The site addressed here, on the signal recognition particle 19 kDa protein of an unclassified Candidatus Bathyarchaeota archaeon, poses a problem of mixed charge. Its largely helical surface sets lysines and an arginine close to glutamates, with a few leucines among them, so a side chain that complements one residue can easily conflict with a neighbour. The binder is an antibody Fv. All structures and outcomes described here are predictions from a structural model, plausible but not verified by measurement.

Target sequence: MMLASNSKSIMPTNRGRIMHKKDKIILWPIYFDAAKTRGQGRRVPKTLAVPSPRIDELKEAVERLGLKYEMLLEASYPKTPWLKTGALLIDRNEKKNDLVKKVAKQLLKLREKFSSK

Starting binder: VH: EVQLQESGPSLVKPSQTLSLTCSVTGDSVTSDAWSWIRKFPGNKLEYMGYILSSGKTYYHPSLKSRISITRDTSKNQHYLQLSSVTTEDTATYYCANLQGDYWGEGTLVTVSA VL: DIVLTQSPATLSVTPGDSVSLSCRASQSVRFFLHWYQQKSHESPRLLIKYTSELESGIPSRFSGSGSGTDFTLSINSVETEDFGMYFCQQDGYNSRTFGGGTKLEIK

Structure prediction before any mutation:
Amino acid sequence: MMLASNSKSIMPTNRGRIMHKKDKIILWPIYFDAAKTRGQGRRVPKTLAVPSPRIDELKEAVERLGLKYEMLLEASYPKTPWLKTGALLIDRNEKKNDLVKKVAKQLLKLREKFSSK
Amino acid sequence: EVQLQESGPSLVKPSQTLSLTCSVTGDSVTSDAWSWIRKFPGNKLEYMGYILSSGKTYYHPSLKSRISITRDTSKNQHYLQLSSVTTEDTATYYCANLQGDYWGEGTLVTVSA
Amino acid sequence: DIVLTQSPATLSVTPGDSVSLSCRASQSVRFFLHWYQQKSHESPRLLIKYTSELESGIPSRFSGSGSGTDFTLSINSVETEDFGMYFCQQDGYNSRTFGGGTKLEIK
Repeated sequence: MMLASNSKSIMPTNRGRIMHKKDKIILWPIYFDAAKTRGQGRRVPKTLAVPSPRIDELKEAVERLGLKYEMLLEASYPKTPWLKTGALLIDRNEKKNDLVKKVAKQLLKLREKFSSK
Repeated sequence: EVQLQESGPSLVKPSQTLSLTCSVTGDSVTSDAWSWIRKFPGNKLEYMGYILSSGKTYYHPSLKSRISITRDTSKNQHYLQLSSVTTEDTATYYCANLQGDYWGEGTLVTVSA
Repeated sequence: DIVLTQSPATLSVTPGDSVSLSCRASQSVRFFLHWYQQKSHESPRLLIKYTSELESGIPSRFSGSGSGTDFTLSINSVETEDFGMYFCQQDGYNSRTFGGGTKLEIK
């Protein structure tokens, strides 16, 4: 891993000896996509999902949560390798499911727009 | 453990610019989003604005022409500037992170001739 | 502009009483409504996030409910340490606003 926030640090990490591991968490836009099934990659209930989430929206969501992140702009979700949606690599040692829920709530908020002028 | 400490003048004259500093320890100022909140006499709170880790800012519409929130990564500080103050700006000023789980102790600023 | 209206402005109670504090939003904030406590000479303290999610270290006698525009903070069996100000705060949009507060005081 060249940089502390670089995504490469997670690739050489083995499993099994969990301890004080500094595993980074990868977040894919598809995790939050209301138009996708869980089999396709959605990881939150549709009530916490948004249609067609973008990487820039995930970026702002993570910033509002006070999390360090790296952008993997050319990354593709494994099941759709032809789609360069990008991904975020999060520098946090909490459970992935808990992080995903927090990000989902932020995305829901970001999709709401002021209507009154 | 993250700790926040406000500093700055306790007395400011009308028409001057109020400048406050929030010193952050235990985390990097670029790792979180930071807010300024004030409490008026009579226990009314106002969310003044915030700055994201990207540097993007949001300000309360009533303050938009007078407020600036900035940061200095080398000093690990973020700042509030509020121009053209009046006696109505007398309040206790707090810095906090955007999530609201870390707050400074607050600093009373009195605007008086 | 989202206005949060808290009622009552002041609530005088005896320790052991159970109370409910109201927060009403001028337009829907969905579940993005949070509750803070502020005791005399202290900084605000986050009690509840997202309407009903109790923060770590907050006693279980506190609970929150509601949705959309109508929200309630409940305190079951008020203790002497609970007296102070209570504020609701919304962040369902880019703007963030506080309610006017409810003062909980000893009768």

Binder residues carry the prefix H: for the heavy chain or L: for the light chain, and target residues have no prefix. Numbering is sequential along each chain and follows no antibody scheme. Each mutant is made from, and compared with, the best design so far, called the baseline.

## Mutant 1: H:D32G

H:D32, in CDR-H1, rests against G66 in a target loop, and the swap removes its side chain. In terms of predicted binding, H:D32G makes the binder far inferior to the baseline. The mutant cannot be placed on the target with confidence, so no new contacts can be read. Glycine may loosen the CDR, but the contact with G66 alone does not explain so large a loss. The starting design remains the baseline.

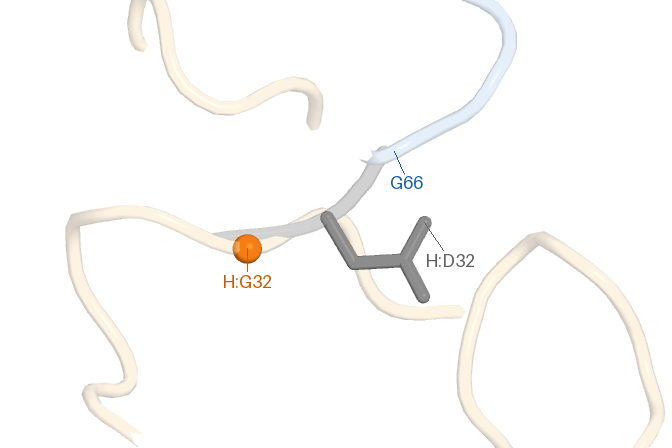
H:D32G beside G66, with the old side chain in gray, the new residue in orange and the target in blue. Each close-up shows one of several predicted models, with close polar atoms joined by dashes; the text counts only contacts that most of the models share.

## Mutant 2: L:F32L

The ring of L:F32, in CDR-L1, lies against K105 and K109. After L:F32L, the computed affinity for the target is lower. Leucine keeps the contact with K109 but loses K105, the binder shifts, and L:R30 gives up its hydrogen bond to the L108 backbone. A broad aromatic face probably covers the hydrocarbon stems of both lysines better than a smaller, branched side chain can. Phenylalanine stays.

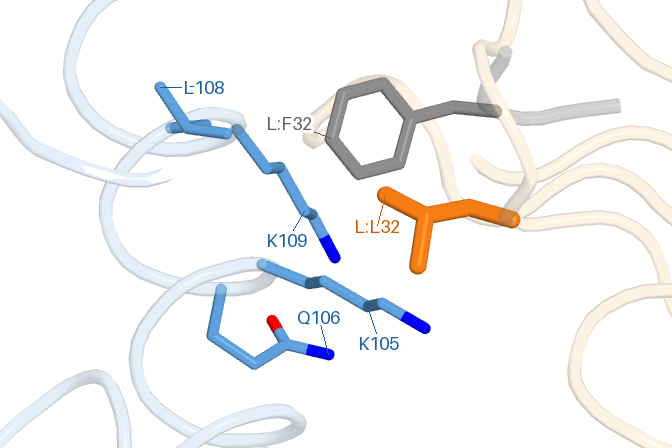
L:F32L with target residues K105, Q106, L108 and K109.

## Mutant 3: H:D32N

This swap replaces the carboxylate of H:D32, the residue lying against G66, with a neutral amide of similar size. The predicted effect of H:D32N on binding is favorable. Asparagine only grazes G66, so added contact does not account for the gain. One possibility is that a neutral group is easier to shield from water beside the loop backbone. H:D32N enters the baseline.

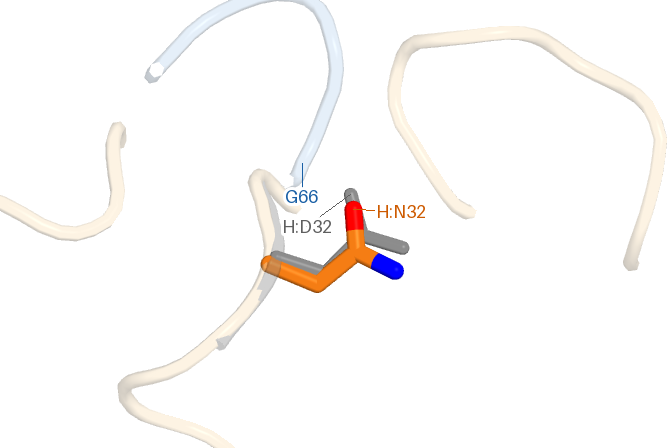
H:D32N next to target residue G66.

## Mutant 4: H:Y50E

H:Y50, in CDR-H2, lies against R64 and forms a hydrogen bond with it. The H:Y50E mutation is predicted to compromise affinity severely. Although glutamate could in principle pair with arginine, it hardly reaches R64. The binder shifts and loses the contacts of H:S31 with K68, H:L52 with E60 and H:S54 with E63. New hydrogen bonds, from H:S53 to the L67 backbone and from the L:D91 backbone to K109, do not compensate. The reach and bulk of tyrosine likely help to seat the heavy chain, and it is retained.

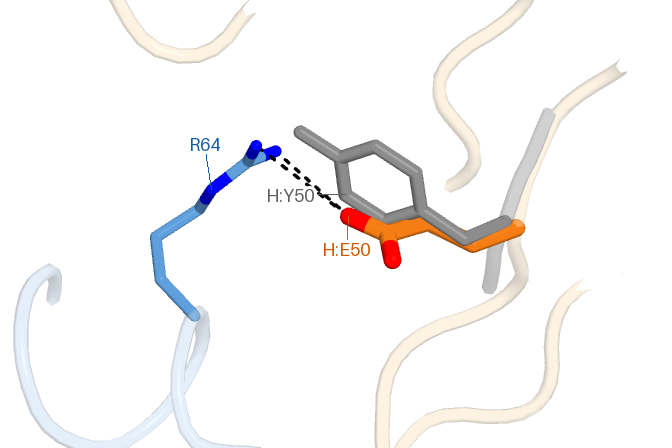
H:Y50E near R64, with the old binder superimposed on the new pose.

## Mutant 5: H:K56N

H:K56, also in CDR-H2, forms a salt bridge with E60. Modelled with the target, the H:K56N variant is seemingly a much weaker binder. No reliable bound arrangement emerges for it. Asparagine has neither the charge nor the length of lysine, which suggests that the pairing with E60 is an important anchor. The swap is dropped.

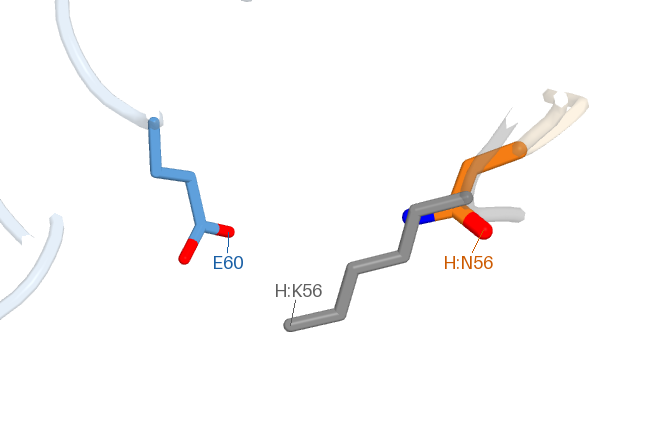
H:K56N and target residue E60.

## Mutant 6: L:D91T

L:D91, in CDR-L3, makes a salt bridge with K109. For binding the target, L:D91T is expected to leave the design far inferior to the baseline. The Fv adopts a different pose, in which threonine merely brushes K59 and M71. The charge pair with K109 therefore appears to help fix where the light chain sits, a role that a neutral hydroxyl presumably cannot fill. Aspartate is kept.

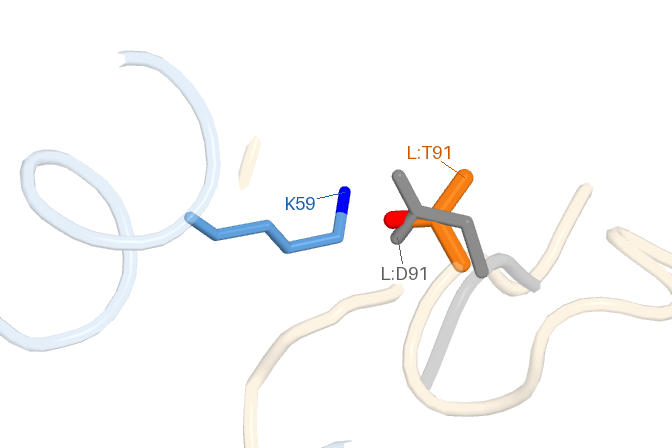
L:D91T near K59, with the old binder overlaid on the new pose.

## Mutant 7: H:N32R

H:N32 makes only faint contact with G66, and the swap puts a long, positive side chain in its place. After H:N32R, the predicted affinity is lower. The arginine ends up near the like charge of K68, and the binder shifts. H:S53 and the H:S54 backbone gain hydrogen bonds to E63, and L:F32 meets Q106, but H:L52 leaves R64 and H:Q99 loses both L65 and its hydrogen bond to the R64 backbone. Repulsion from K68, perhaps with the added bulk, is a plausible cause. Asparagine remains.

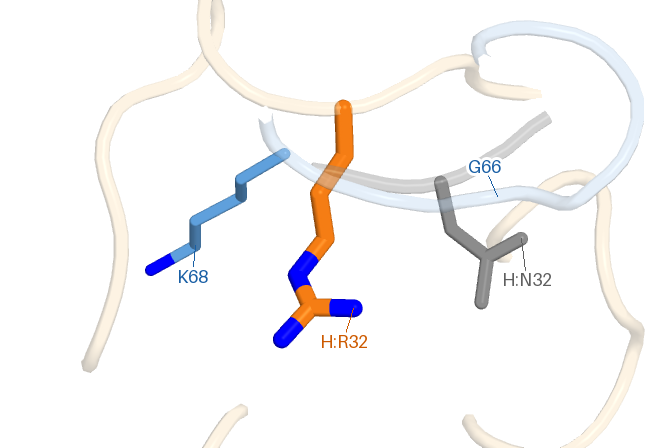
H:N32R with target residues G66 and K68.

## Mutant 8: H:S31R

The small side chain of H:S31, in CDR-H1, sits against K68. The computed effect of H:S31R on binding is strongly unfavorable. Arginine makes only glancing contact with G66 and K68, and a new hydrogen bond from the L:D91 backbone to K109 does not offset the change. A long cation probably cannot settle against a lysine as closely as serine does. The baseline is unchanged.

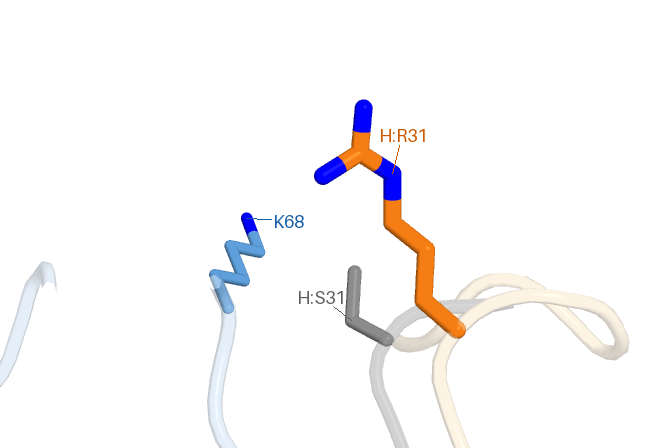
H:S31R beside target residue K68.

## Mutant 9: H:L98Y

H:L98, in CDR-H3, presses against R64. The H:L98Y mutation greatly compromises the modelled affinity. Tyrosine keeps the contact with R64 and adds a hydrogen bond to K109, so the contacts do not explain the loss. The larger ring may crowd the space between these residues, or its hydroxyl may be costly to bury. Leucine stays.

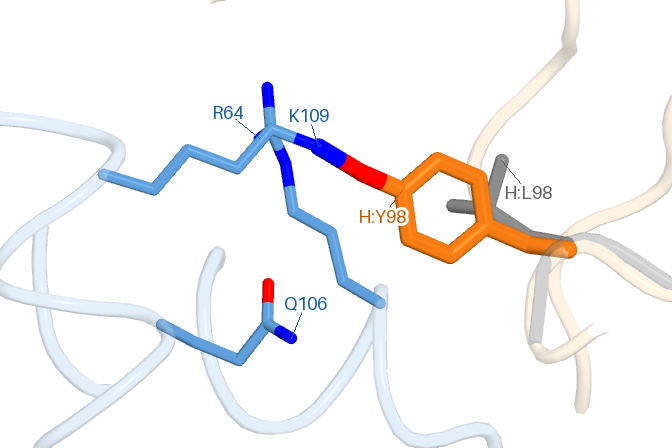
H:L98Y among target residues R64, Q106 and K109.

## Mutant 10: L:G92L

L:G92, in CDR-L3, has no side chain and scarcely meets K109 and E112. In the modelled complex, the L:G92L variant appears to be a stronger binder. Leucine lies against both target residues. It likely fills space that glycine leaves open, covering the hydrocarbon portions of two oppositely charged side chains without repelling either. L:G92L joins H:D32N in the baseline.

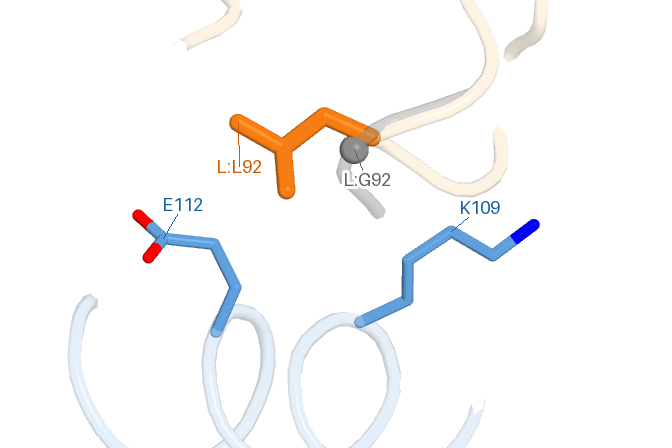
L:G92L with target residues K109 and E112.

## Mutant 11: H:N32G

In this baseline, H:N32 rests against G66. In terms of predicted binding, H:N32G leaves the design roughly on par with the baseline. Glycine only skims G66. H:K56 gains packing against E60, while H:Y58 loses its hydrogen bonds to E60 and R64 and its packing against R64.

The result contrasts with the large predicted loss for glycine in the starting design. The two glycine mutants differ only by L:G92L, so the added light-chain packing may make the complex less dependent on CDR-H1. With no clear gain from the swap, asparagine is retained.

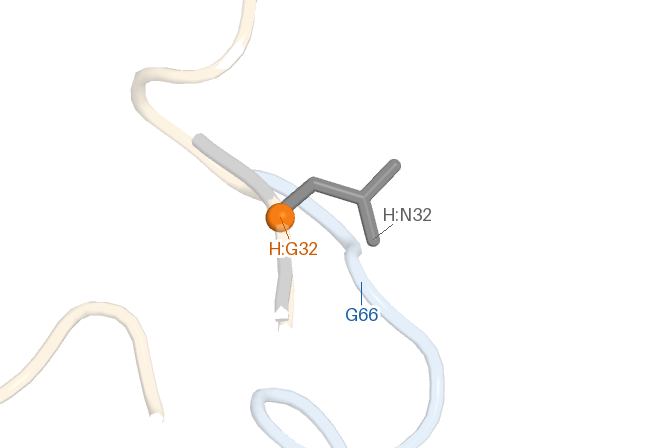
H:N32G next to target residue G66.

## Mutant 12: L:Y93F

L:Y93, in CDR-L3, now lies against E112, and the swap removes only its hydroxyl. The L:Y93F mutation is predicted to leave affinity about the same. Phenylalanine meets E112 as tyrosine does, which suggests that the ring supplies this contact and the hydroxyl adds little. The baseline keeps tyrosine.

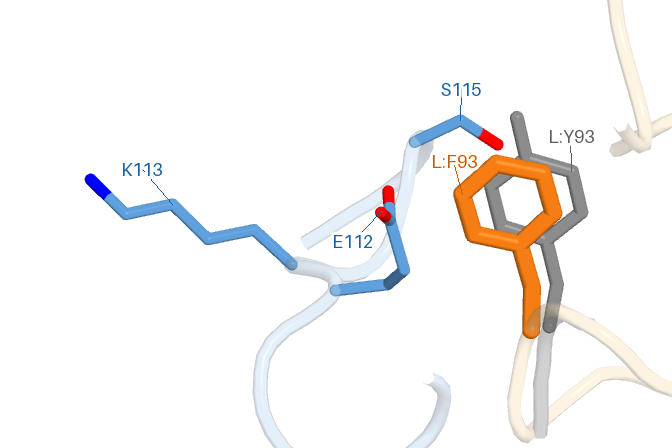
L:Y93F with target residues E112, K113 and S115.

## Mutant 13: L:N94E

L:N94, in CDR-L3, is only marginally in contact with R64 and K113 in the baseline. After L:N94E, the computed affinity is higher. Glutamate forms a salt bridge with R64 and lies against K113. Elsewhere, H:L52 gains contact with E63, H:K56 comes near the like charge of K113, and H:Y58 loses its interactions with E60 and R64. Placing a negative charge between two basic residues apparently outweighs these costs. L:N94E is carried forward.

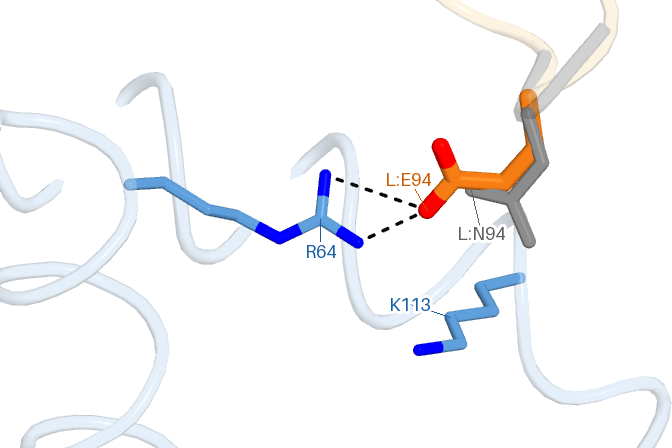
L:N94E with target residues R64 and K113.

## Mutant 14: L:E94Y

L:E94 pairs with R64 and touches K113, and the swap exchanges it for a neutral aromatic residue. The predicted effect of L:E94Y on binding is highly unfavorable. Tyrosine finds no stable contact with the target, and H:L52 loses E63. H:Y50 gains packing against R64, H:Y58 regains a hydrogen bond to E60, and L:R96 is no longer close to the like charge of R64, but these changes do not compensate. The lost salt bridge probably matters most, and the ring may also fit poorly. Glutamate stays.

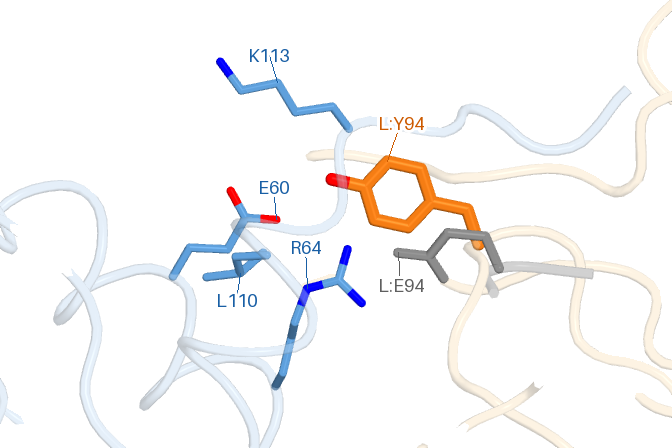
L:E94Y with target residues E60, R64, L110 and K113.

## Mutant 15: H:S31Q

H:S31 still sits against K68, and the swap lengthens it without adding charge. Modelled with the target, the H:S31Q variant seems little different as a binder. Glutamine preserves the contact with K68, and L:Y93 gains a hydrogen bond to E112. Tolerance of this longer side chain suggests that charge, more than length alone, lies behind the predicted loss with H:S31R. Serine is kept.

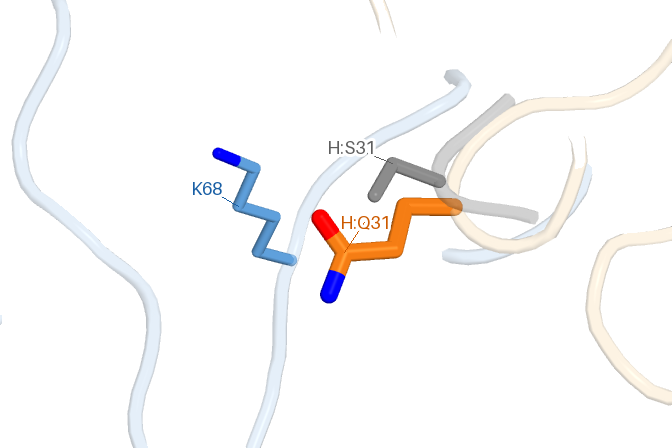
H:S31Q beside target residue K68.

## The resulting design

The best design overall is H:D32N/L:G92L/L:N94E. It is predicted to bind far better than the starting design, and its interface is modelled with confidence.

Final binder: VH: EVQLQESGPSLVKPSQTLSLTCSVTGDSVTSNAWSWIRKFPGNKLEYMGYILSSGKTYYHPSLKSRISITRDTSKNQHYLQLSSVTTEDTATYYCANLQGDYWGEGTLVTVSA VL: DIVLTQSPATLSVTPGDSVSLSCRASQSVRFFLHWYQQKSHESPRLLIKYTSELESGIPSRFSGSGSGTDFTLSINSVETEDFGMYFCQQDLYESRTFGGGTKLEIK

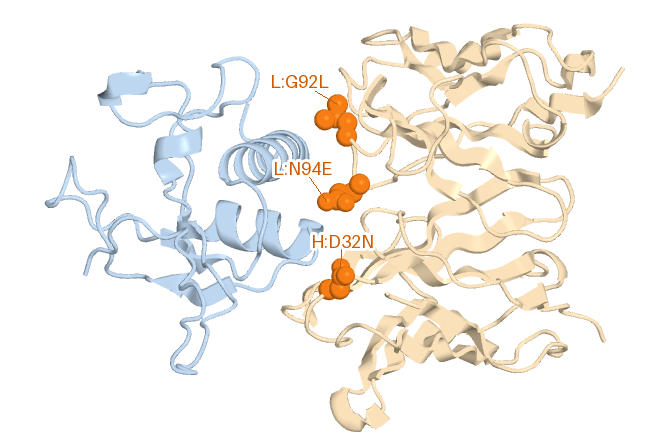
The whole final complex, with the target in pale blue, the binder in pale orange and the side chains of H:D32N/L:G92L/L:N94E as orange spheres.

## What the target wants from a binder

The predictions favor charges matched to individual target residues: a long basic side chain at H:56 for E60, and acidic ones at L:91 for K109 and at L:94 for R64. The neutral replacement tried for each of these salt bridges brings a large predicted loss. L:E53 also pairs with K105, and H:S54 and H:Q99 form hydrogen bonds to E63 and the R64 backbone, although no swap tests them.

Around these pairs, the predictions favor side chains shaped to cover the target's long charged residues. These are tyrosine at H:50 and leucine at H:98 against R64, phenylalanine at L:32 across K105 and K109, and leucine at L:92 against K109 and E112. Neutral residues suit the loop bearing G66 and K68, with serine or glutamine at H:31 and asparagine at H:32, where glycine is tolerated only in the mutant that also carries L:G92L. Either tyrosine or phenylalanine serves at L:93.

The predictions argue against arginine near K68, smaller replacements for the rings at H:50 and L:32, and tyrosine at H:98 or L:94. An opposite charge or an extra hydrogen bond appears to help only when the side chain also fits its position.